Engineer: The target is a peptidylprolyl isomerase from a flowering plant: MFLRYSLFVIFFLSLISLQGFAKKAGDVTELQIGVKYKPKTCEIRAHKGDKIKVHYRGKLTDGKVFDSSFERGDPFEFELGSGQVIKGWDQGLLGACVGEKRKLKIPAKLGYGEQGSPPTIPGGATLIFDTELMAINEKPAGGEEDGGDADEDGDDEL

The starting design is a 65-residue minibinder: EEFPEGETEEEFIERLRRMEEEYRPKRRGIMSPNFMRSIYRDYLEETGGDVDEAMRLLEESMKSQ

Predicted structure:
Amino acid sequence: MFLRYSLFVIFFLSLISLQGFAKKAGDVTELQIGVKYKPKTCEIRAHKGDKIKVHYRGKLTDGKVFDSSFERGDPFEFELGSGQVIKGWDQGLLGACVGEKRKLKIPAKLGYGEQGSPPTIPGGATLIFDTELMAINEKPAGGEEDGGDADEDGDDEL
Amino acid sequence: EEFPEGETEEEFIERLRRMEEEYRPKRRGIMSPNFMRSIYRDYLEETGGDVDEAMRLLEESMKSQ
């Protein structure tokens, strides 16, 4: 009788492992960065501390779009490397030039983790972003504020 | 045709794997064939189904990493 329970426990653990944690073809364990377009002139690059404006479209691995700045018409502005956005963005947009287009495949550990952002982003989700860098604000000497300040939660909408 | 020069899916994936090995910078992680294929599909859509141009853009992308 106790041998049966031992076999059932091993069998259930195997089934759970096969069903619940099998990696799908679209899932990744590390950040993947693909530069889809780089302008010929790339002298000014985004660094930690820069205020950048980014157009993006975010998808899950099944192709479901969960957020897009293109739908809103205005690029999202944030301070690069500050933790205002998911880690995959802070890492994946470093060194980009104005006009550069990148595809990012972001593992959950650099995105929304095992918790996700329900109901839109499930726990453990890999995120796919198409991005275009629209501006780098490199001259803070004037202290000018950029548009979209009232909507500073734009990146949190990812 | 979705793949260049009538290649099978397996032949295309192997081509992408070799391309990644050729252009991979040491300090940057590996780009999976599926990720590269997703970039190829973006180019294919942008070029209106022009396989040769989509492949040229993919190769240019890999050189720009």
């Amino acid at each position: 009788m106790f041998l049966r329970y031992s076999l059932f426990v091993i069998f259930f653990l195997s089934l759970i492992s096969l069903q619940g944690f099998a990696k799908k073809a679209g899932d990744v364990t590390e950040l993947q960065i693909g530069v889809k377009y780089k302008p010929k002139t790339c002298e000014i690059r985004a660094h930690k501390g820069d205020k950048i404006k980014v157009h993006y479209r975010g998808k899950l691995t099944d192709g479901k779009v969960f957020d897009s700045s293109f739908e809103r018409g205005d690029p999202f502005e944030f301070e690069l490397g500050s933790g205002q956005v998911i880690k995959g963005w802070d890492q994946g947009l470093l060194g980009a030039c104005v006009g550069e287009k990148r595809k990012l495949k972001i593992p959950a550990k650099l995105g929304y983790g095992e918790q996700g952002s329900p109901p839109t982003i499930p726990g453990g989700a890999t995120l796919i972003f198409d991005t275009e860098l629209m501006a780098i604000n490199e001259k803070p000497a004037g202290g000018e504020e950029d548009g979209g300040d009232a909507d500073e939660d734009g990146d949190d909408e990812l | 045709e979705e793949f260049p020069e009538g290649e099978t899916e397996e032949e295309f994936i192997e081509r992408l794997r070799r391309m990644e090995e050729e252009y991979r910078p040491k300090r940057r992680g590996i780009m999976s064939p599926n990720f590269m294929r997703s970039i190829y599909r973006d180019y294919l859509e942008e070029t209106g189904g022009d396989v040769d141009e989509a492949m040229r853009l993919l190769e240019e992308s890999m050189k720009s990493q």

Where does it sit?

Analyst: Against the target's strands, around Gln32 to Lys38 and Lys103 to Lys105. The binder's second helix supplies Phe35, Ser38, Ile39, Asp42 and Tyr43, while its Ser32, Ser61 and Ser64 add hydrogen bonds. All structures and outcomes here are computed predictions, not measurements.

Engineer: The first trial changes the binder by Ser61Tyr. Is that a stronger binder?

Analyst: No, it is predicted to be far weaker. Ser61, in the third helix, hydrogen-bonds to the backbone of target Val35. With tyrosine, the binder has no reliable placement, so the ring may not fit these surroundings.

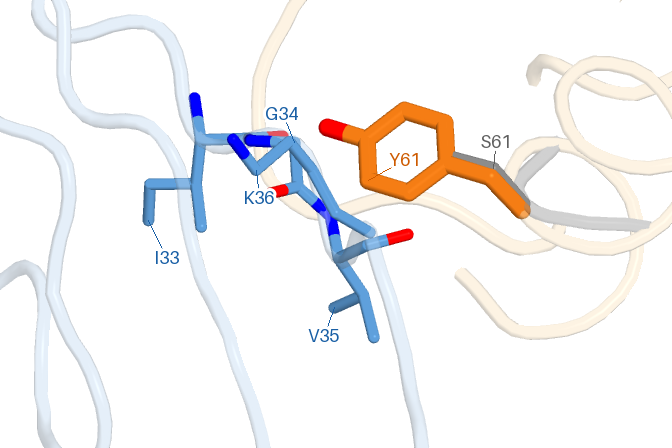
Ser61Tyr beside target Ile33 to Lys36, with the old side chain gray, the new one orange and target residues blue. Each close-up shows one of several predicted models, with close polar atoms joined by dashes; the text follows the consensus of the predictions, so the two can differ.

Engineer: Should I prioritize Ile39Trp when choosing which binders to make?

Analyst: No, predicted binding falls sharply. Ile39 rests against target Lys36 and Lys103, and tryptophan leaves the docking uncertain. Its double ring is probably too bulky there.

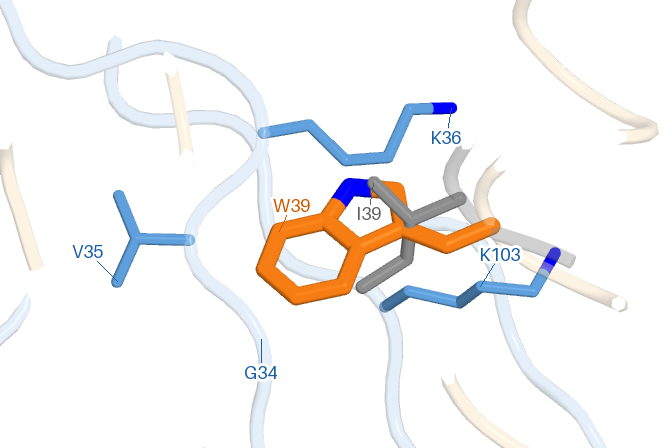
Ile39Trp with target Gly34, Val35, Lys36 and Lys103.

Engineer: Are Asn34Glu, Phe35Asn, Asp42Gln and Ser61Tyr together bad news?

Analyst: Yes, modelled binding suffers badly, and no convincing complex forms. Binder Asn34 has no steady contact to lose, but the set removes Phe35's packing, Ser61's hydroxyl and Asp42's salt bridges to target Lys36 and Lys103. This trial cannot divide the blame.

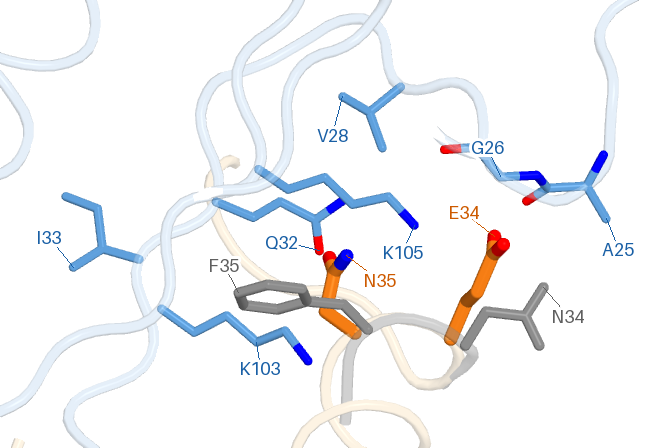
Phe35Asn and Asn34Glu near target Gln32, Ile33, Lys103 and Lys105.

Engineer: Is the Phe35Tyr variant stronger?

Analyst: No, it is predicted to be much weaker. Phe35 lies across target Gln32, Ile33, Gly34, Lys103 and Lys105. Tyrosine adds only a hydroxyl, yet the binder no longer settles, suggesting a snug site that cannot accommodate that polar group.

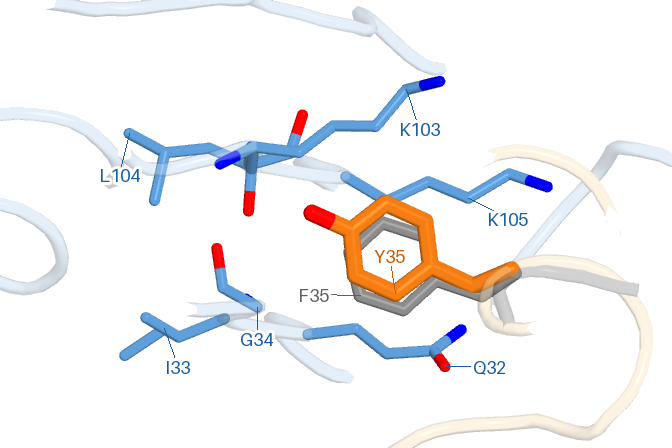
Phe35Tyr with target Gln32 to Gly34 and Lys103 to Lys105.

Engineer: Does Phe35Asn alone deserve priority?

Analyst: No, computed binding drops steeply, with no dependable docking. Target Gly34 has no side chain, which plausibly leaves a flat patch for a ring to cover. Small, polar asparagine would cover it poorly.

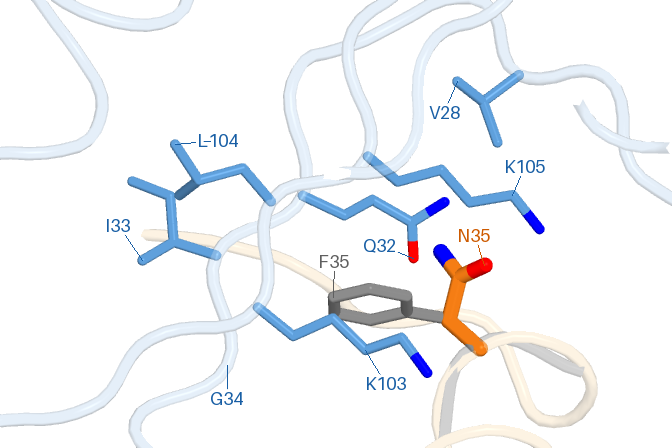
Phe35Asn near target Gln32 to Gly34 and Lys103 to Lys105.

Engineer: Real talk, do Met31Ile, Ser38Trp, Ile39Tyr and Tyr43Trp together hurt?

Analyst: Yes, predicted binding suffers greatly, and the binder's position becomes unclear. Ser38 hydrogen-bonds to target Lys103, Tyr43 to the backbone of target Lys36, and Ile39 touches both lysines, while Met31 only grazes the target. Enlarging three helix residues may overcrowd that face.

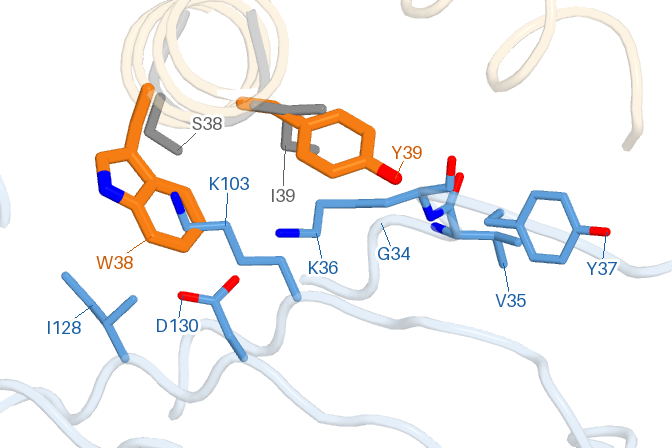
Ser38Trp and Ile39Tyr near target Lys36, Lys103 and Asp130.

Engineer: Do Ile30Asn, Asn34Asp, Ser64Asp and Gln65Val make a stronger binder?

Analyst: Yes, stronger in the prediction, and all four carry forward. Asp34 gains a salt bridge to target Lys105, and Asp64 trades a backbone hydrogen bond for packing and a salt bridge with target Lys38. Val65 nestles against target Ile33 and Val35, which glutamine only brushes. Position 30 still just grazes target Gln32, and binder Ser38 and Ser61 lose their hydrogen bonds. Acids beside lysines and valine on a nonpolar patch make chemical sense, but no change can be credited individually.

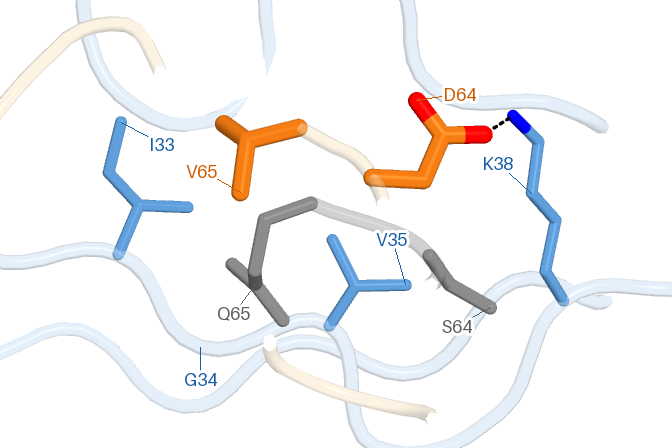
Gln65Val and Ser64Asp with target Ile33, Gly34, Val35 and Lys38.

Engineer: Should I prioritize adding Arg27Gln?

Analyst: No, expected binding falls below the best design so far. Arg27 reaches from a binder loop to hydrogen-bond with the backbone of target Ile33. Glutamine, probably too short, makes no lasting contact. Binder Ser38 regains a bond to target Lys103 without making up the loss.

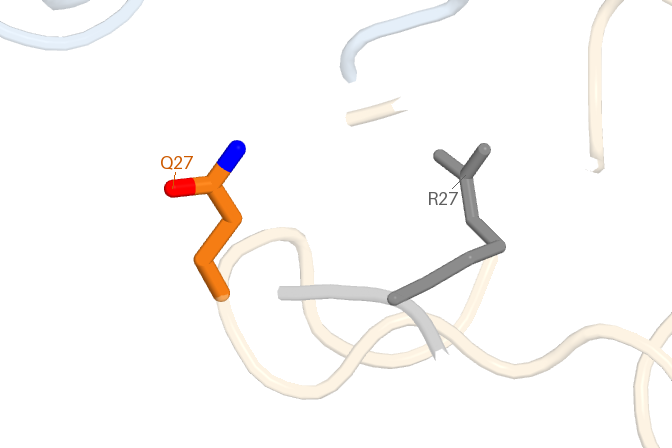
Arg27Gln, with no target residue near enough to draw.

Engineer: Is Met31Leu bad news?

Analyst: Yes, modelled binding suffers. Loop residue Met31 skims target Gln32, Ile33 and Gly34, whereas leucine packs against Gln32 alone. A flexible, unbranched chain may follow the strand better.

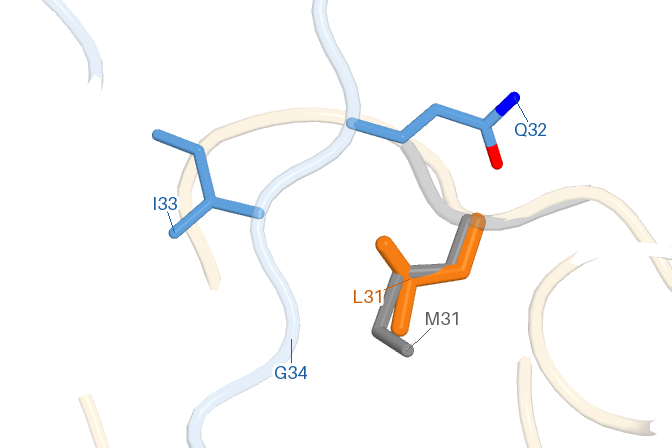
Met31Leu with target Gln32, Ile33 and Gly34.

Engineer: Is the Met31Asn variant stronger?

Analyst: No, it is predicted to be far weaker. Asparagine gains a hydrogen bond to the backbone of target Ile33, but binder Asp34 loses its bridge to target Lys105, and Phe35 loses contact with target Leu104. The new bond may come at the cost of shifting the neighbouring helix.

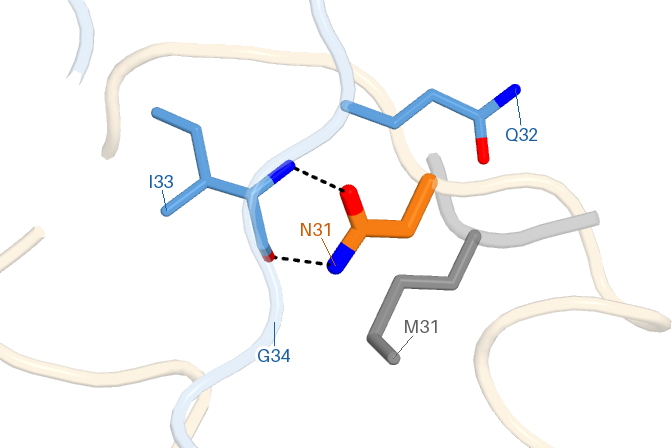
Met31Asn with target Gln32, Ile33 and Gly34.

Engineer: Would you prioritize Asp34Ala, Phe35Thr, Ser38Thr and Asp64Asn together?

Analyst: No, computed binding plunges, and no trustworthy complex emerges. Ser38 has little contact here, but the other changes remove the Phe35 ring and the charges paired with target Lys105 and Lys38. Given the earlier trials, losing the ring could be enough.

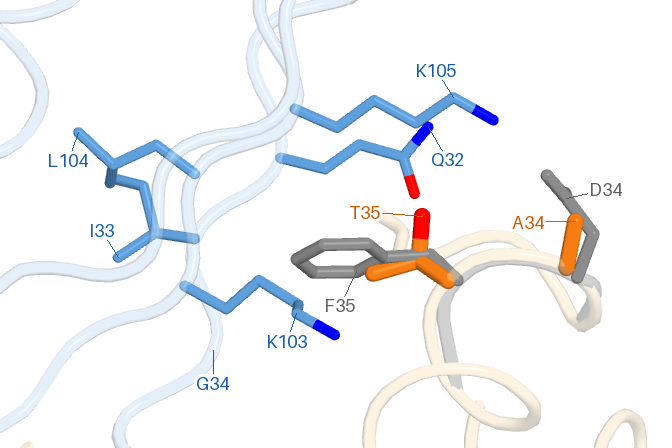
Phe35Thr and Asp34Ala with target Gln32 to Gly34 and Lys103 to Lys105.

Engineer: Is Ile39Trp bad news on the best design so far?

Analyst: Yes, predicted binding again suffers badly. Isoleucine now packs against target Lys103, and tryptophan leaves the binder without a clear position. The changes carried forward apparently make no room for it.

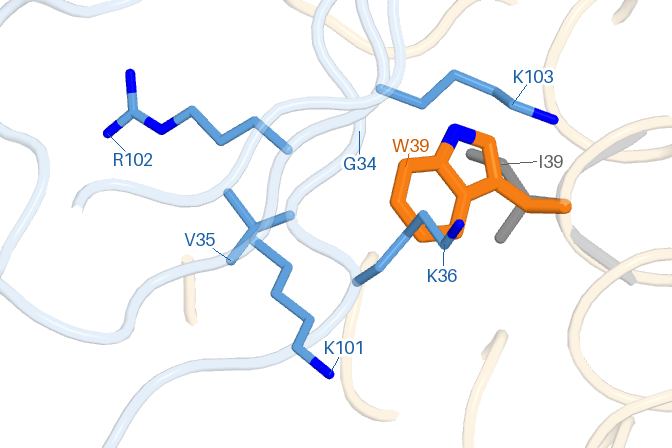
Ile39Trp with target Gly34 to Lys36 and Lys101 to Lys103.

Engineer: Do Met31Phe, Asp34Glu, Asp42Gln and Val65Gln strengthen binding?

Analyst: No, it is modelled as far weaker, with uncertain docking. The set enlarges the lightly touching Met31, lengthens the acid facing target Lys105, neutralizes the one bridging target Lys36 and Lys103, and puts a polar residue by target Ile33 and Val35. Any of these could contribute.

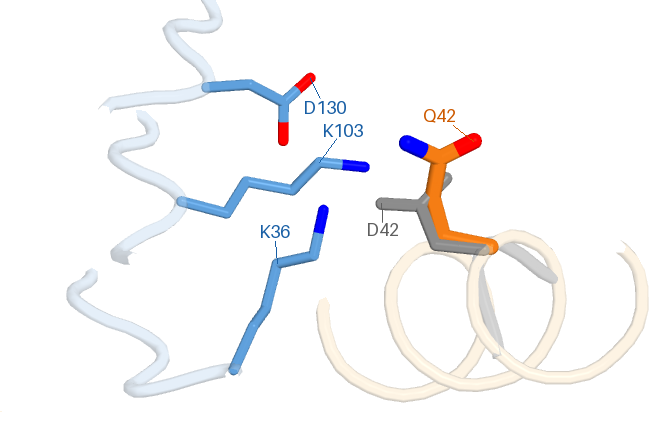
Asp42Gln with target Lys36, Lys103 and Asp130.

Engineer: Should I prioritize Tyr43Asn?

Analyst: Yes, predicted binding rises, and the change is kept. Tyr43 leans on target Lys36 and hydrogen-bonds to its backbone, while asparagine makes no steady contact. However, binder Ser38 regains a hydrogen bond to target Lys103, and Ser61 now packs against target Val35 and bonds with it backbone to backbone. Removing the ring may let the rest sit better.

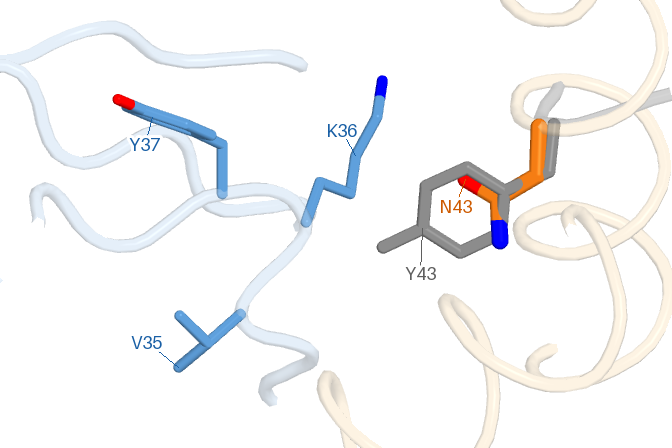
Tyr43Asn with target Val35, Lys36 and Tyr37.

Engineer: Is Ser61Tyr bad news on this design?

Analyst: No, good news: computed binding rises, making this the best design so far. Serine contacts target Gly34 and Val35, whereas tyrosine stretches along target Val35, Lys36, Tyr37 and Lys38 and hydrogen-bonds to the Lys38 backbone. The gain comes despite losing binder Asp34's salt bridge. Perhaps removing Tyr43 frees space the ring lacks in the first trial, though four other changes also separate those backgrounds.

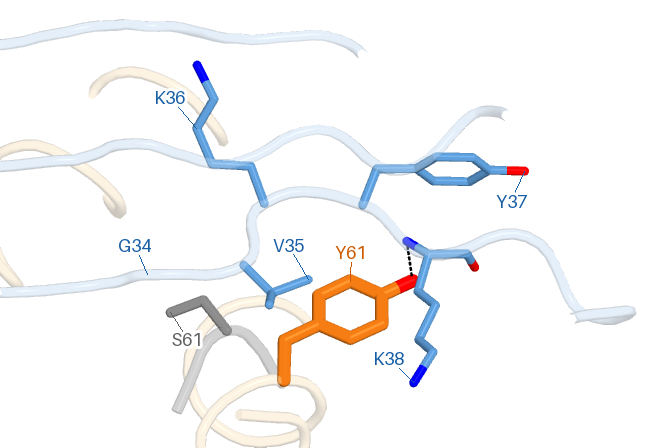
Ser61Tyr with target Gly34 to Lys38.

Engineer: Does adding Arg27Val give a stronger binder?

Analyst: No, a much weaker one is predicted. Valine cannot make arginine's hydrogen bond to the backbone of target Ile33, and binder Arg28 also loses its bond to the backbone of target Gln91. As with glutamine, a shorter side chain seems to cost the loop an anchor.

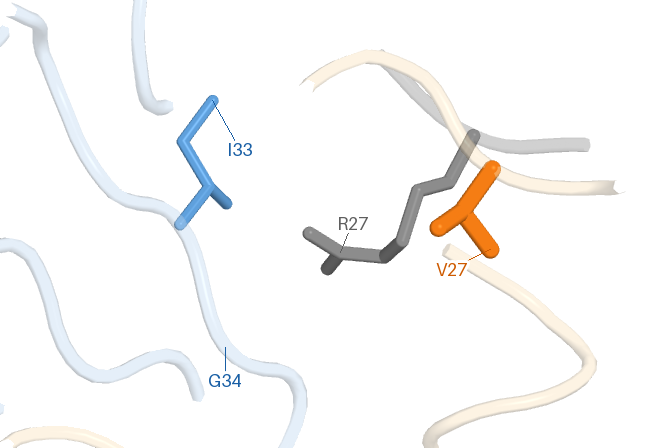
Arg27Val with target Ile33 and Gly34.

Engineer: Is Arg28Trp worth prioritizing?

Analyst: No, expected binding falls sharply. Tryptophan packs against target Ile33 and removes a positive charge near target Arg102, but gives up the bond to the Gln91 backbone. That polar link appears to matter more than the repulsion.

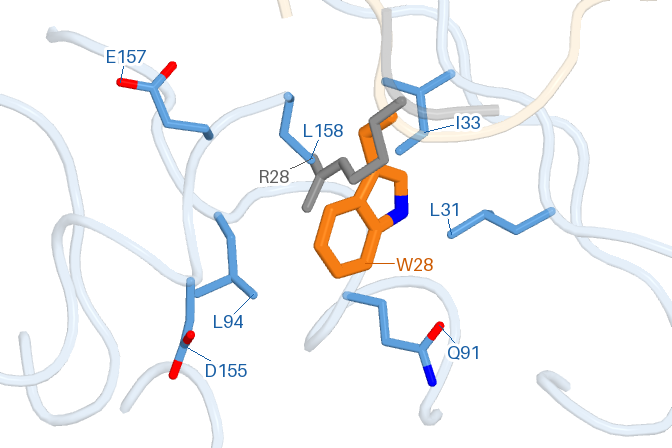
Arg28Trp near target Leu31, Ile33, Gln91 and Leu94.

Engineer: Does Met31Phe hurt?

Analyst: Yes, modelled binding suffers greatly. The ring presses on target Ile33 and Gly34, which methionine only skims, but binder Arg28 loses its bond to target Gln91, and Phe35 its contact with target Leu104. The extra bulk may displace both neighbours.

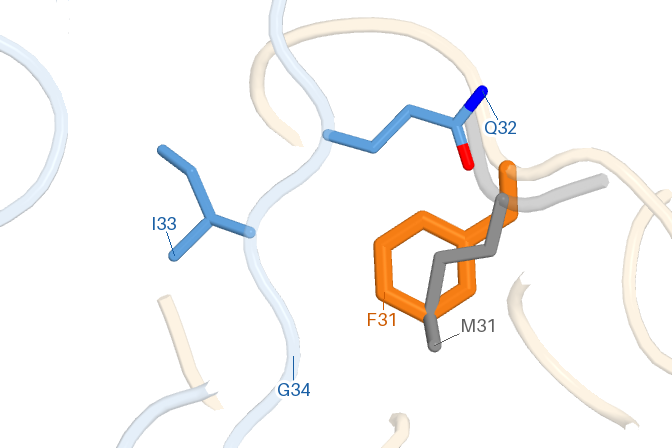
Met31Phe with target Gln32, Ile33 and Gly34.

Engineer: Is the Tyr61Trp variant stronger?

Analyst: No, it is predicted to be far weaker, with no reliable placement. Tryptophan is broader and lacks tyrosine's hydroxyl, so it probably cannot reproduce the fit along target Val35 to Lys38 or the hydrogen bond there.

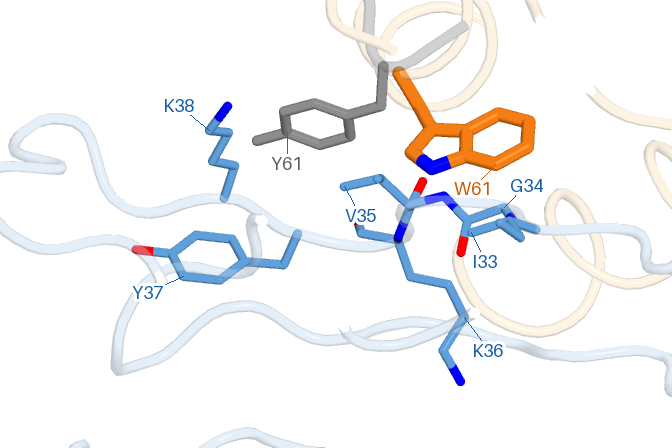
Tyr61Trp with target Ile33 to Lys38.

Engineer: Which design is best overall?

Analyst: The one carrying Ile30Asn, Asn34Asp, Tyr43Asn, Ser61Tyr, Ser64Asp and Gln65Val. It is predicted to bind far better than the start, with a confidently modelled interface: EEFPEGETEEEFIERLRRMEEEYRPKRRGNMSPDFMRSIYRDNLEETGGDVDEAMRLLEEYMKDV

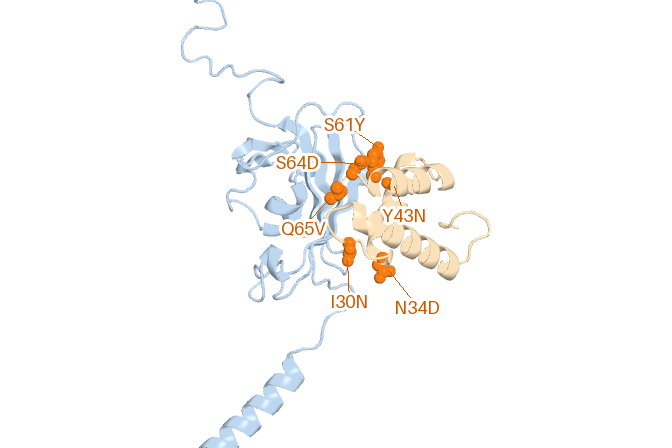
The final complex, with the target pale blue, the binder pale orange and side chains that differ from the start as orange spheres.

Engineer: What does this target want from a binder?

Analyst: The predictions favor closely fitted side chains along its strands. On the binder, that means phenylalanine at 35 over target Gly34 and its neighbours, compact isoleucine at 39 against target Lys103, and tyrosine at 61 along target Val35 to Lys38. That tyrosine is favored only in the later background, with the smaller asparagine at 43. The loop does best with long arginines at 27 and 28, bonding to the backbones of target Ile33 and Gln91, and flexible methionine at 31.

Binder Asp42 pairs with target Lys36 and Lys103, Val65 covers target Ile33 and Val35, and Ser32 hydrogen-bonds to target Gln32, though none is tested alone. The salt bridges from Asp34 and Asp64 are absent from the final interface, so they look less central.

The predictions argue against polar replacements at 35, tryptophan at 39 or 61, shorter side chains at 27, and new contacts at 28 or 31 that come at the expense of existing ones.